# A minibinder against a Zetaproteobacteria protein-tyrosine-phosphatase

Target sequence: MFMPTPIMMVCAGNICRSPFAEFYMRKALAEKGIEGEVFSRGLLLMPGKRVPEKGLKVALEFGVDMSTHMSQALLAPDMDRAALVLVMEPDQRQHLMKKRPEHLGKVMLLSQPCGGKVVDDPMGRSEETFRRVYGEIATCVDAWVKRF

Starting binder: SRKSRKELVRDFMELLRILAANGLNISEAAIKRYLRDIVGVKDVDIGYSYARAFIELVKKHGMPPEPAGELIRYKFEAYLKENYP

Predicted starting complex, target first:
């Protein structure tokens, strides 16, 4: 049983999607007794933001407490350190490819084992949207953890 | 003539086996020549990024070559499916 570690979750802001992917994967790994590091970053320069209240509330329905999360922008050392980089959208993969083509081989869609669908940004949307998006992320994370 | 995705994967995985058998001590230039001339990928730099990811998983992240190869195979197959009809 061999997890690629660390795993970096990436979305645009590191506010809604990648924090949930990070915390949910950490929970799923712990439940299976798998050791490994998970962290998350954003492609936009928007540091120091907390997960919005809707996201915090909905995440608790999945057994995930993100109240300690503060957004951080992705920096070059993060790409070097990560063994596997999981992005929410093809545009985010393309962004990383342009900036750091040498790392493309470690970048993949989070949703790849679930058909490769885009994981929508729930920022500013309803609780129902957050619940749908977090459910999609949870399904994809479970599929990844099953491969480990 | 054009290789199928399966043939591309087969020949790429042989490169990974060669890398592992030689202690991961094969130059970027030699790897790129192999990707161009033996595997036959359209974009050698992209192909190299997958070989580099394999080397990093084993050397830097301590993953045994077999599970590292399986993960890289999965990623390379996904890339080919998107880019090689």
């Amino acid at each position: 049983m061999f997890m690629p570690t660390p795993i970096m979750m990436v979305c645009a802001g590191n506010i809604c999607r990648s924090p949930f992917a990070e915390f949910y994967m950490r929970k799923a790994l712990a439940e299976k007794g798998i050791e490994g590091e998970v962290f998350s970053r954003g492609l936009l320069l928007m540091p120091g933001k907390r997960v919005p209240e809707k996201g915090l509330k909905v995440a608790l329905e999945f057994g995930v407490d993100m109240s300690t999360h503060m957004s951080q922008a992705l920096l070059a050392p993060d790409m070097d350190r990560a063994a596997l980089v999981l992005v929410m959208e093809p545009d985010q993969r393309q962004h990383l490819m342009k900036k750091r083509p040498e790392h493309l081989g470690k970048v993949m869609l989070l949703s790849q084992p679930c058909g490769g669908k885009v994981v929508d940004d729930p920022m500013g949307r309803s609780e129902e949207t957050f619940r749908r998006v977090y459910g999609e992320i949870a399904t994809c994370v479970d599929a990844w953890v099953k491969r480990f | 003539s054009r290789k199928s995705r399966k043939e591309l994967v087969r020949d790429f995985m042989e490169l990974l086996r060669i890398l592992a058998a030689n202690g991961l001590n094969i130059s970027e230039a030699a790897i790129k020549r192999y990707l161009r001339d033996i595997v036959g990928v359209k974009d050698v730099d992209i192909g190299y990024s997958y070989a580099r990811a394999f080397i990093e998983l084993v050397k830097k992240h301590g993953m045994p070559p077999e599970p590292a190869g399986e993960l890289i195979r999965y990623k390379f197959e996904a890339y080919l499916k998107e880019n090689y009809p």

All structures and binding changes here were predicted by a computational model, not measured.

## Helices 3 and 4 and the loop between them

Round 1 tried A53S, and binding to the target probably persisted about unchanged. In the binder's helix 3, A53 packed on target G105. Serine kept that contact and added a hydrogen bond to the G105 backbone, perhaps only repaying the cost of taking its hydroxyl out of water. The starting design stayed.

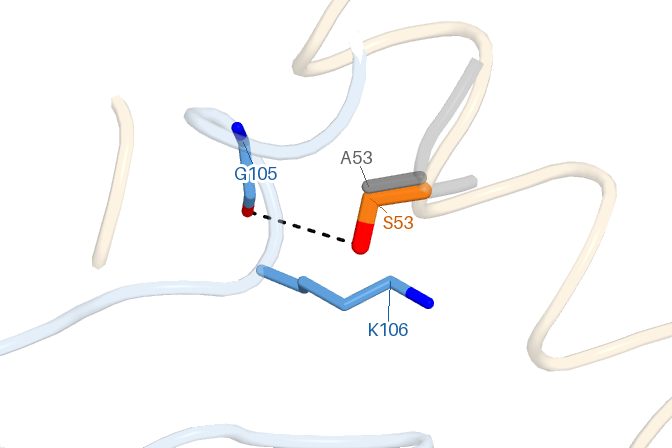
A53S beside target G105 and K106, with the old side chain gray, the new one orange and target residues blue. Here and below, any dashes link polar atoms that lie close in one sampled model; the discussion ignores those that don't recur across predictions.

Round 2 made P67D+L71A, and the prediction was that binding weakened greatly. In helix 4, P67 had packed on target F2, and L71 on target P4. The variant had no reliable pose and was dropped. Adding a charge and trimming a leucine plausibly spoiled this nonpolar patch, though either swap could have been responsible.

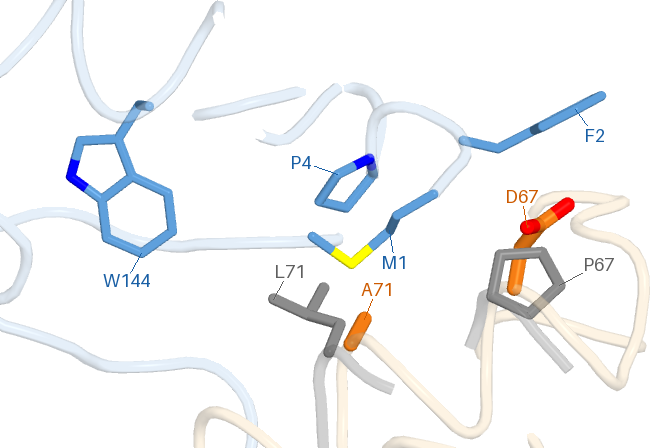
P67D+L71A near target F2, P4 and W144.

Round 3 tested H61F+Y74W, which was predicted to be about unchanged binding-wise. In helix 3, F61 gave up histidine's hydrogen bond to the target's T5 backbone and packed on P6 as well as A83. In helix 4, W74 kept tyrosine's contacts with target M108, Q112, W144 and R147 and also reached P113. Binder P67 and A78 lost their packing, possibly offsetting the gains. The pair was not kept.

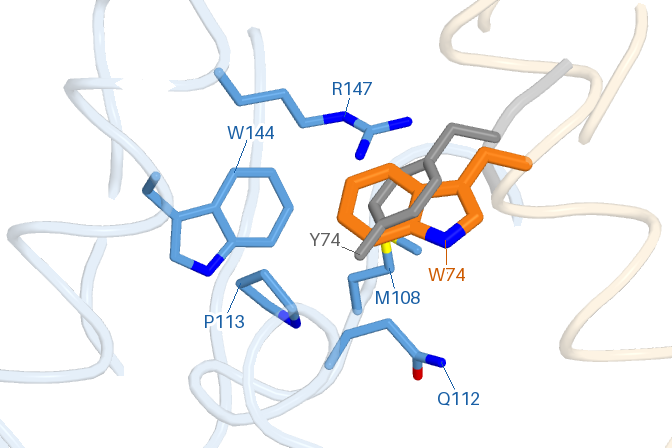
Y74W among target M108, Q112, P113, W144 and R147.

In round 4, the computed outcome for E56K+M63F, against the starting design, was a large loss. E56 in helix 3 had formed a salt bridge with target K106, and M63 in the following loop had packed on target F2. No dependable pose emerged. Lysine may have repelled K106, or the rigid ring may have fitted poorly where flexible methionine had lain.

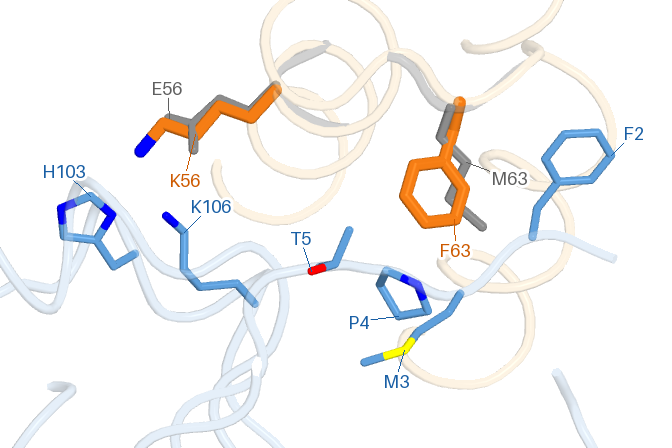
E56K+M63F laid onto the earlier design's pose, near target F2, P4 and K106.

With P67E+K75H in round 5, the binder was expected to bind far less readily. K75 in helix 4 had hydrogen-bonded to the target's G105 backbone and packed on K106 and M108. The model could not place this variant with confidence. As in round 2, an acid had replaced the proline beside target F2, which cast suspicion on that change without clearing the histidine.

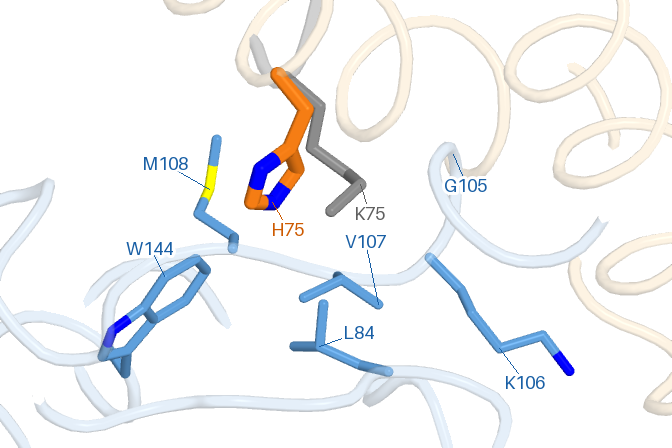
K75H laid onto the earlier design's pose, near target G105, K106 and M108.

Edited by L57D+H61W in round 6, the binder was predicted to bind much less strongly. L57 in helix 3 had only grazed target P4 and A83, while H61 had met T5 and A83. Again the pose was uncertain. A charge in nonpolar surroundings or an oversized ring could have explained the loss, and the starting design remained.

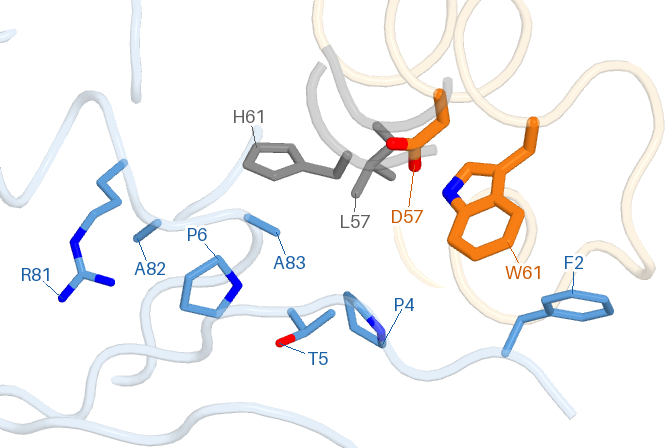
L57D+H61W laid onto the earlier design's pose, near target P4, T5, P6 and A83.

For round 7's H61F+K75R variant, binding probably improved. F61 traded the hydrogen bond to target T5 for packing across P6, A82 and A83. R75 kept lysine's contacts and, with its branched hydrogen-bonding tip, also reached the target's A83 backbone. Binder R52 gained a hydrogen bond to target H103. Neither swap could be credited alone, and both entered the best design so far.

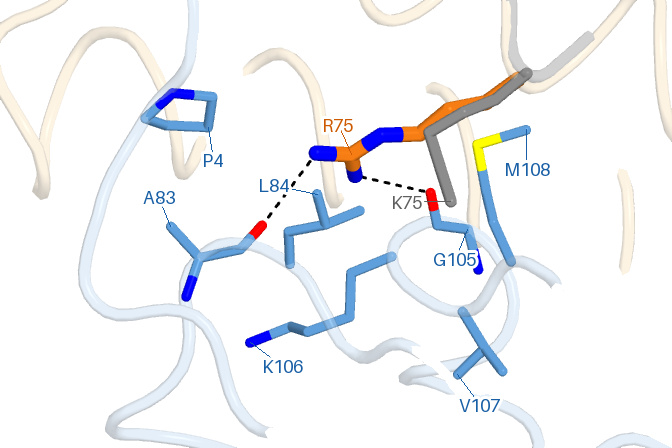
K75R beside target A83, G105, K106 and M108.

## Contacts with target L104, K106 and M108

Round 8 made I46L+Y74W, which the model suggested weakened binding. In helix 3, L46 packed on target L104 as isoleucine had. W74 again added target P113, while binder A78 lost its contact with Q112. These small shifts did not clearly explain the decline, and the pair was discarded.

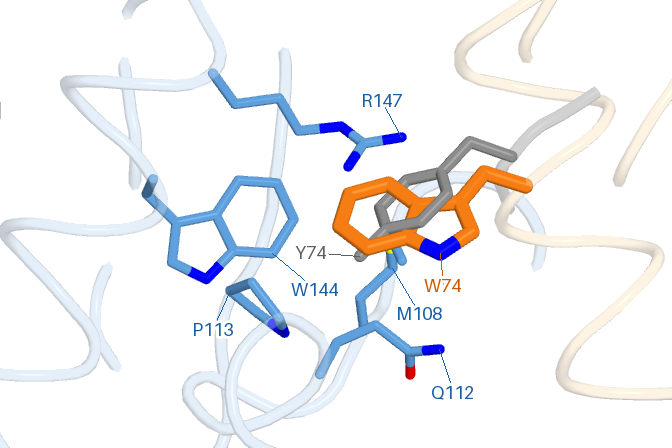
Y74W against target M108, Q112, P113, W144 and R147.

In round 9, the E56D+F61D variant was impaired in predicted binding. D56 kept the negative charge but lost the salt bridge to target K106, presumably because it was too short. D61 hydrogen-bonded to the target's T5 backbone but gave up the ring's packing on P6, A82 and A83. Binder R52 also lost its packing on target E102 and its bond to H103. Neither aspartate was kept.

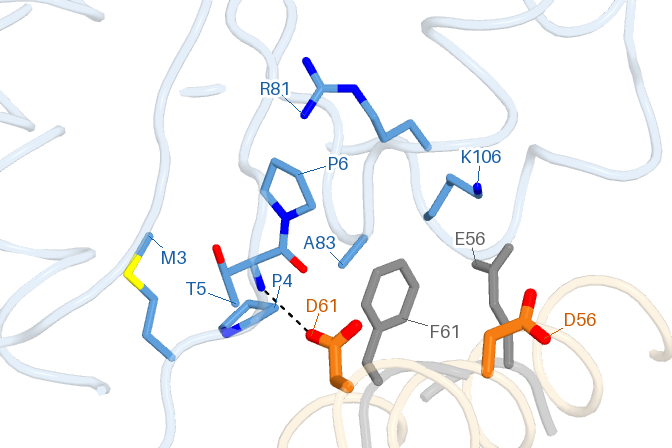
E56D+F61D near target T5, P6, A83 and K106.

Round 10 tried E56Y+Y74D, and the modelled outcome against the best design so far was a heavy loss. No trustworthy pose was found. The pair removed both the charge that met target K106 and the ring that lay against target M108 and W144. Aspartate seemed a poor substitute on that largely nonpolar surface, but its share of the damage was unknown.

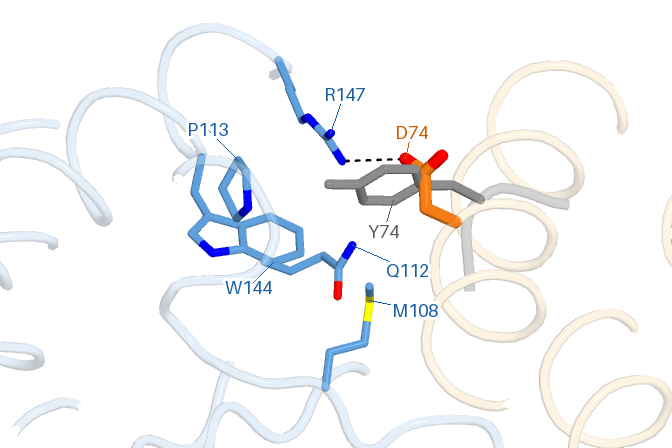
Y74D near target M108, Q112, W144 and R147.

With K60Q+M63V in round 11, the binder was predicted to engage the target far less readily. In helix 3, Q60 preserved lysine's hydrogen bond to the target's D80 backbone but lacked its positive charge. The shorter V63 still packed on target F2 but lost P4. Lost attraction to the acidic D80 or lost packing might have mattered, although the drop was larger than the contacts suggested. The pair was set aside.

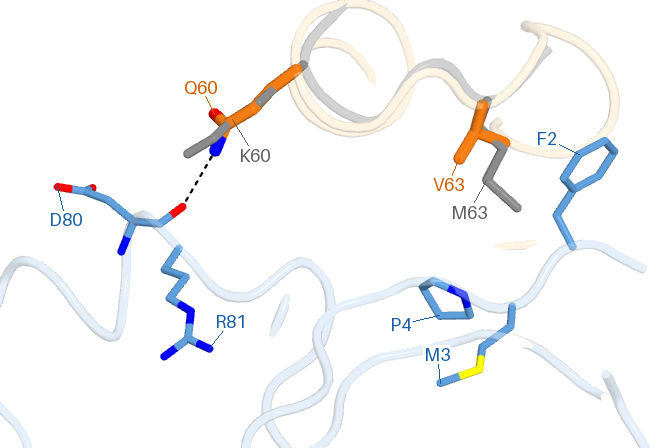
K60Q+M63V near target F2, P4 and D80.

Edited by Y74W+R75I in round 12, the binder was expected to bind more strongly. W74 once more extended to target P113. I75 abandoned arginine's hydrogen bonds to the target backbone and packed only on M108. Elsewhere, binder A53 gained packing on target K106, L57 on A83 and F61 on R81, while A78 lost Q112. Removing a long, charged side chain may have let helix 3 settle closer. Both swaps were carried forward, though tryptophan's earlier pairings had brought no gain and its own contribution stayed unclear.

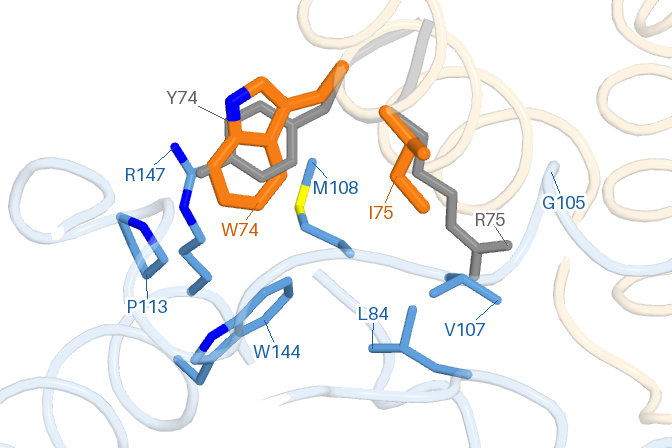
Y74W+R75I near target G105, M108, P113, W144 and R147.

Round 13 made the single swap I75A, and binding probably improved. Alanine still packed on target M108. Binder L71 now also packed on target M108 and W144, and the W74 backbone hydrogen-bonded to target Q112. The smaller side chain apparently let its helix 4 neighbours approach the target, so the benefit seemed to arise around the swap. This became the best design so far.

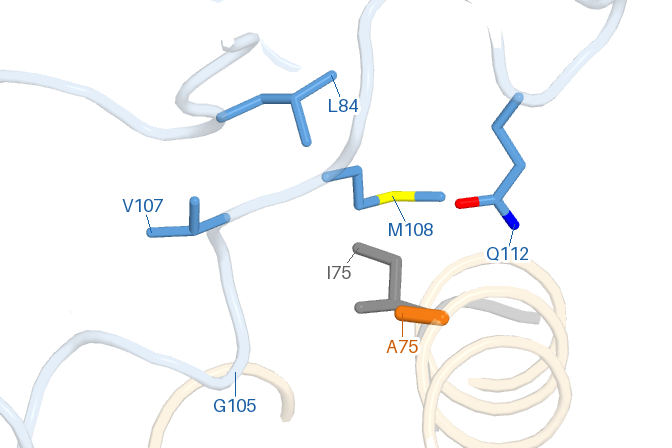
I75A near target G105, M108 and Q112.

## The target's N-terminus and the loop around G105

Round 14 combined E56K+M63V, which was predicted to weaken binding. E56 had paired with target K106, despite lying near the like-charged D80, whereas K56 found no steady partner. V63 only brushed target F2, M3 and P4, and binder L71 lost its packing on target F148. The result echoed rounds 4 and 11 without separating the two positions, and neither swap was kept.

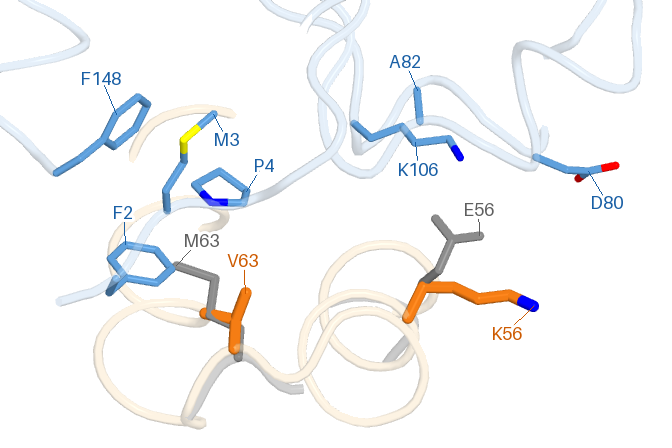
E56K+M63V near target F2, P4, D80 and K106.

In round 15, the S49A variant had impaired binding in the model. S49 in helix 3 had packed on target E102 and L104 and hydrogen-bonded to the G105 backbone. Without the hydroxyl, alanine made only glancing contact, and binder R52 lost its bond to target H103. The serine probably helped hold the helix against this loop, and it stayed.

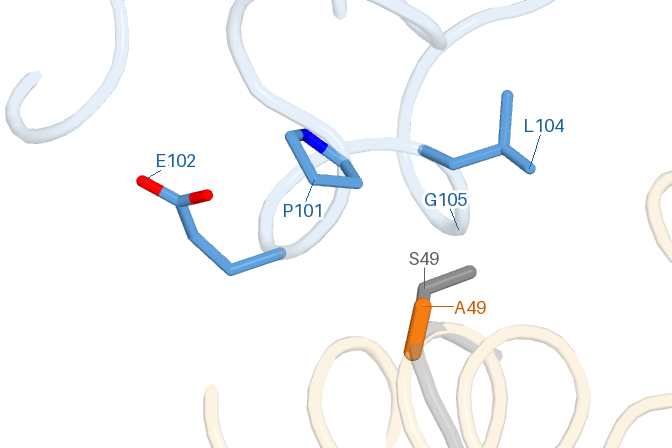
S49A beside target P101, E102, L104 and G105.

In round 16, the predicted outcome for P64F, against the best design so far, was roughly a wash. Like proline, this binder loop residue packed on target F2. It added packing on M1 and a backbone-to-backbone hydrogen bond with it, but binder L71 lost target F148. Contacts with a chain end, which is often mobile, may have been worth little. Proline was retained.

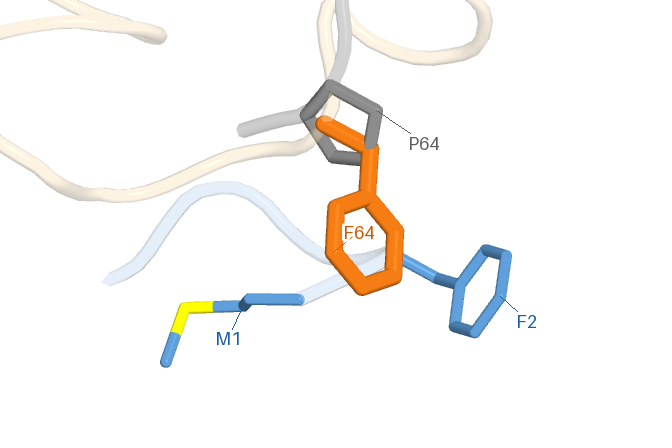
P64F beside target M1 and F2.

With Y50Q in round 17, the binder was expected to bind far less readily. Y50 in helix 3 had packed on target G105 and hydrogen-bonded to R93. Glutamine kept only the G105 contact, while binder S49 lost its packing on target L104 and R52 its bond to H103. The rigid ring and distant hydroxyl likely braced this whole stretch, so tyrosine stayed.

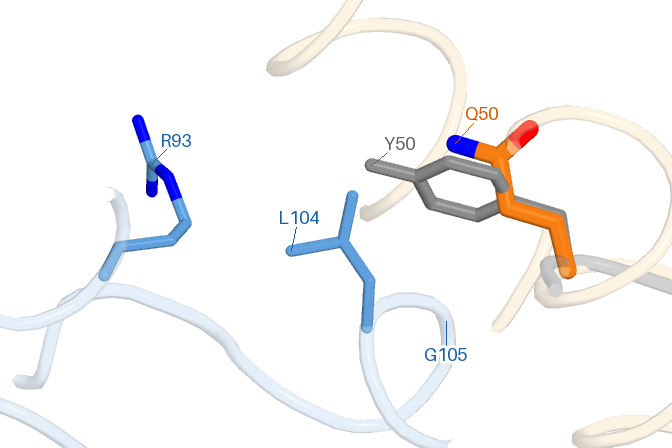
Y50Q near target R93, L104 and G105.

Edited by A53Q in round 18, the binder was predicted to bind less strongly. Glutamine kept alanine's packing on target G105 and K106 and added a hydrogen bond to the A83 backbone. However, binder L57 lost target A83, and R52 lost H103. Since serine had been tolerated in round 1, the likely problem was bulk nudging helix 3 out of place. The swap was dropped.

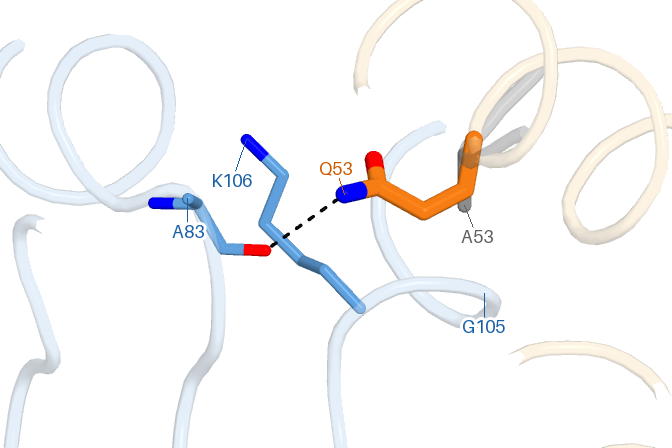
A53Q near target A83, G105 and K106.

## The edge near target R93

For round 19's G62N+Y79F variant, binding probably stayed about the same. Binder loop position 62 had no lasting target contact as either residue, and position 79 in helix 4 only skimmed target R93 with or without its hydroxyl. Both seemed peripheral, and neither swap was adopted.

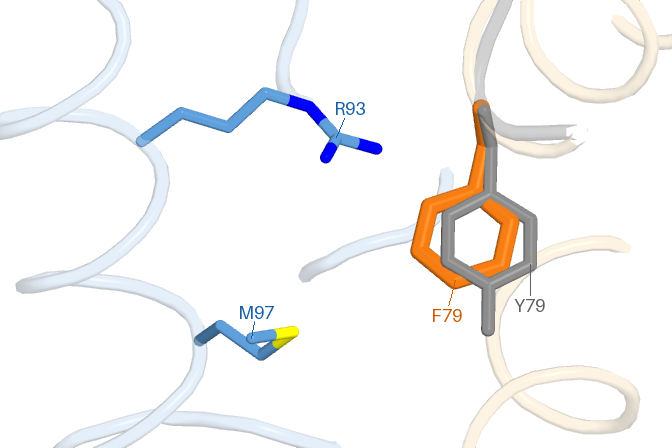
Y79F near target R93 and M97.

## The whole interface

The best design overall came from round 13. It carried H61F, Y74W and K75A, and was predicted to bind far better than the start, with a confidently modelled interface.

Final binder: SRKSRKELVRDFMELLRILAANGLNISEAAIKRYLRDIVGVKDVDIGYSYARAFIELVKKFGMPPEPAGELIRWAFEAYLKENYP

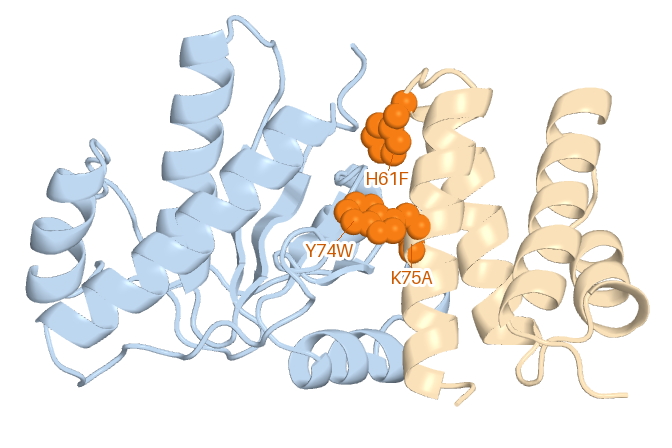
The final complex, with the target pale blue, the binder pale orange and side chains that differ from the start as orange spheres.

Along the target's E102 to K106 stretch, the predictions favored serine at binder position 49 for its backbone hydrogen bond, tyrosine at 50 to reach target R93, and a small residue at 53. Along helix 4, they favored alanine at 75, apparently leaving room for L71 and an aromatic ring at 74 to pack on target M108 and W144. Single swaps supported the choices at 49, 50, 53 and 75.

Less certainly, because the evidence came from paired swaps, the predictions favored glutamate at binder position 56 facing target K106, lysine at 60 near D80, phenylalanine at 61 over P6 and A83, and methionine at 63 against F2 and P4. They argued against acids at binder positions 57, 61, 67 and 74, a reversed charge at 56, and bulk at 53. An extra hydrogen bond was no guarantee of a predicted gain, especially when neighbouring residues lost their packing.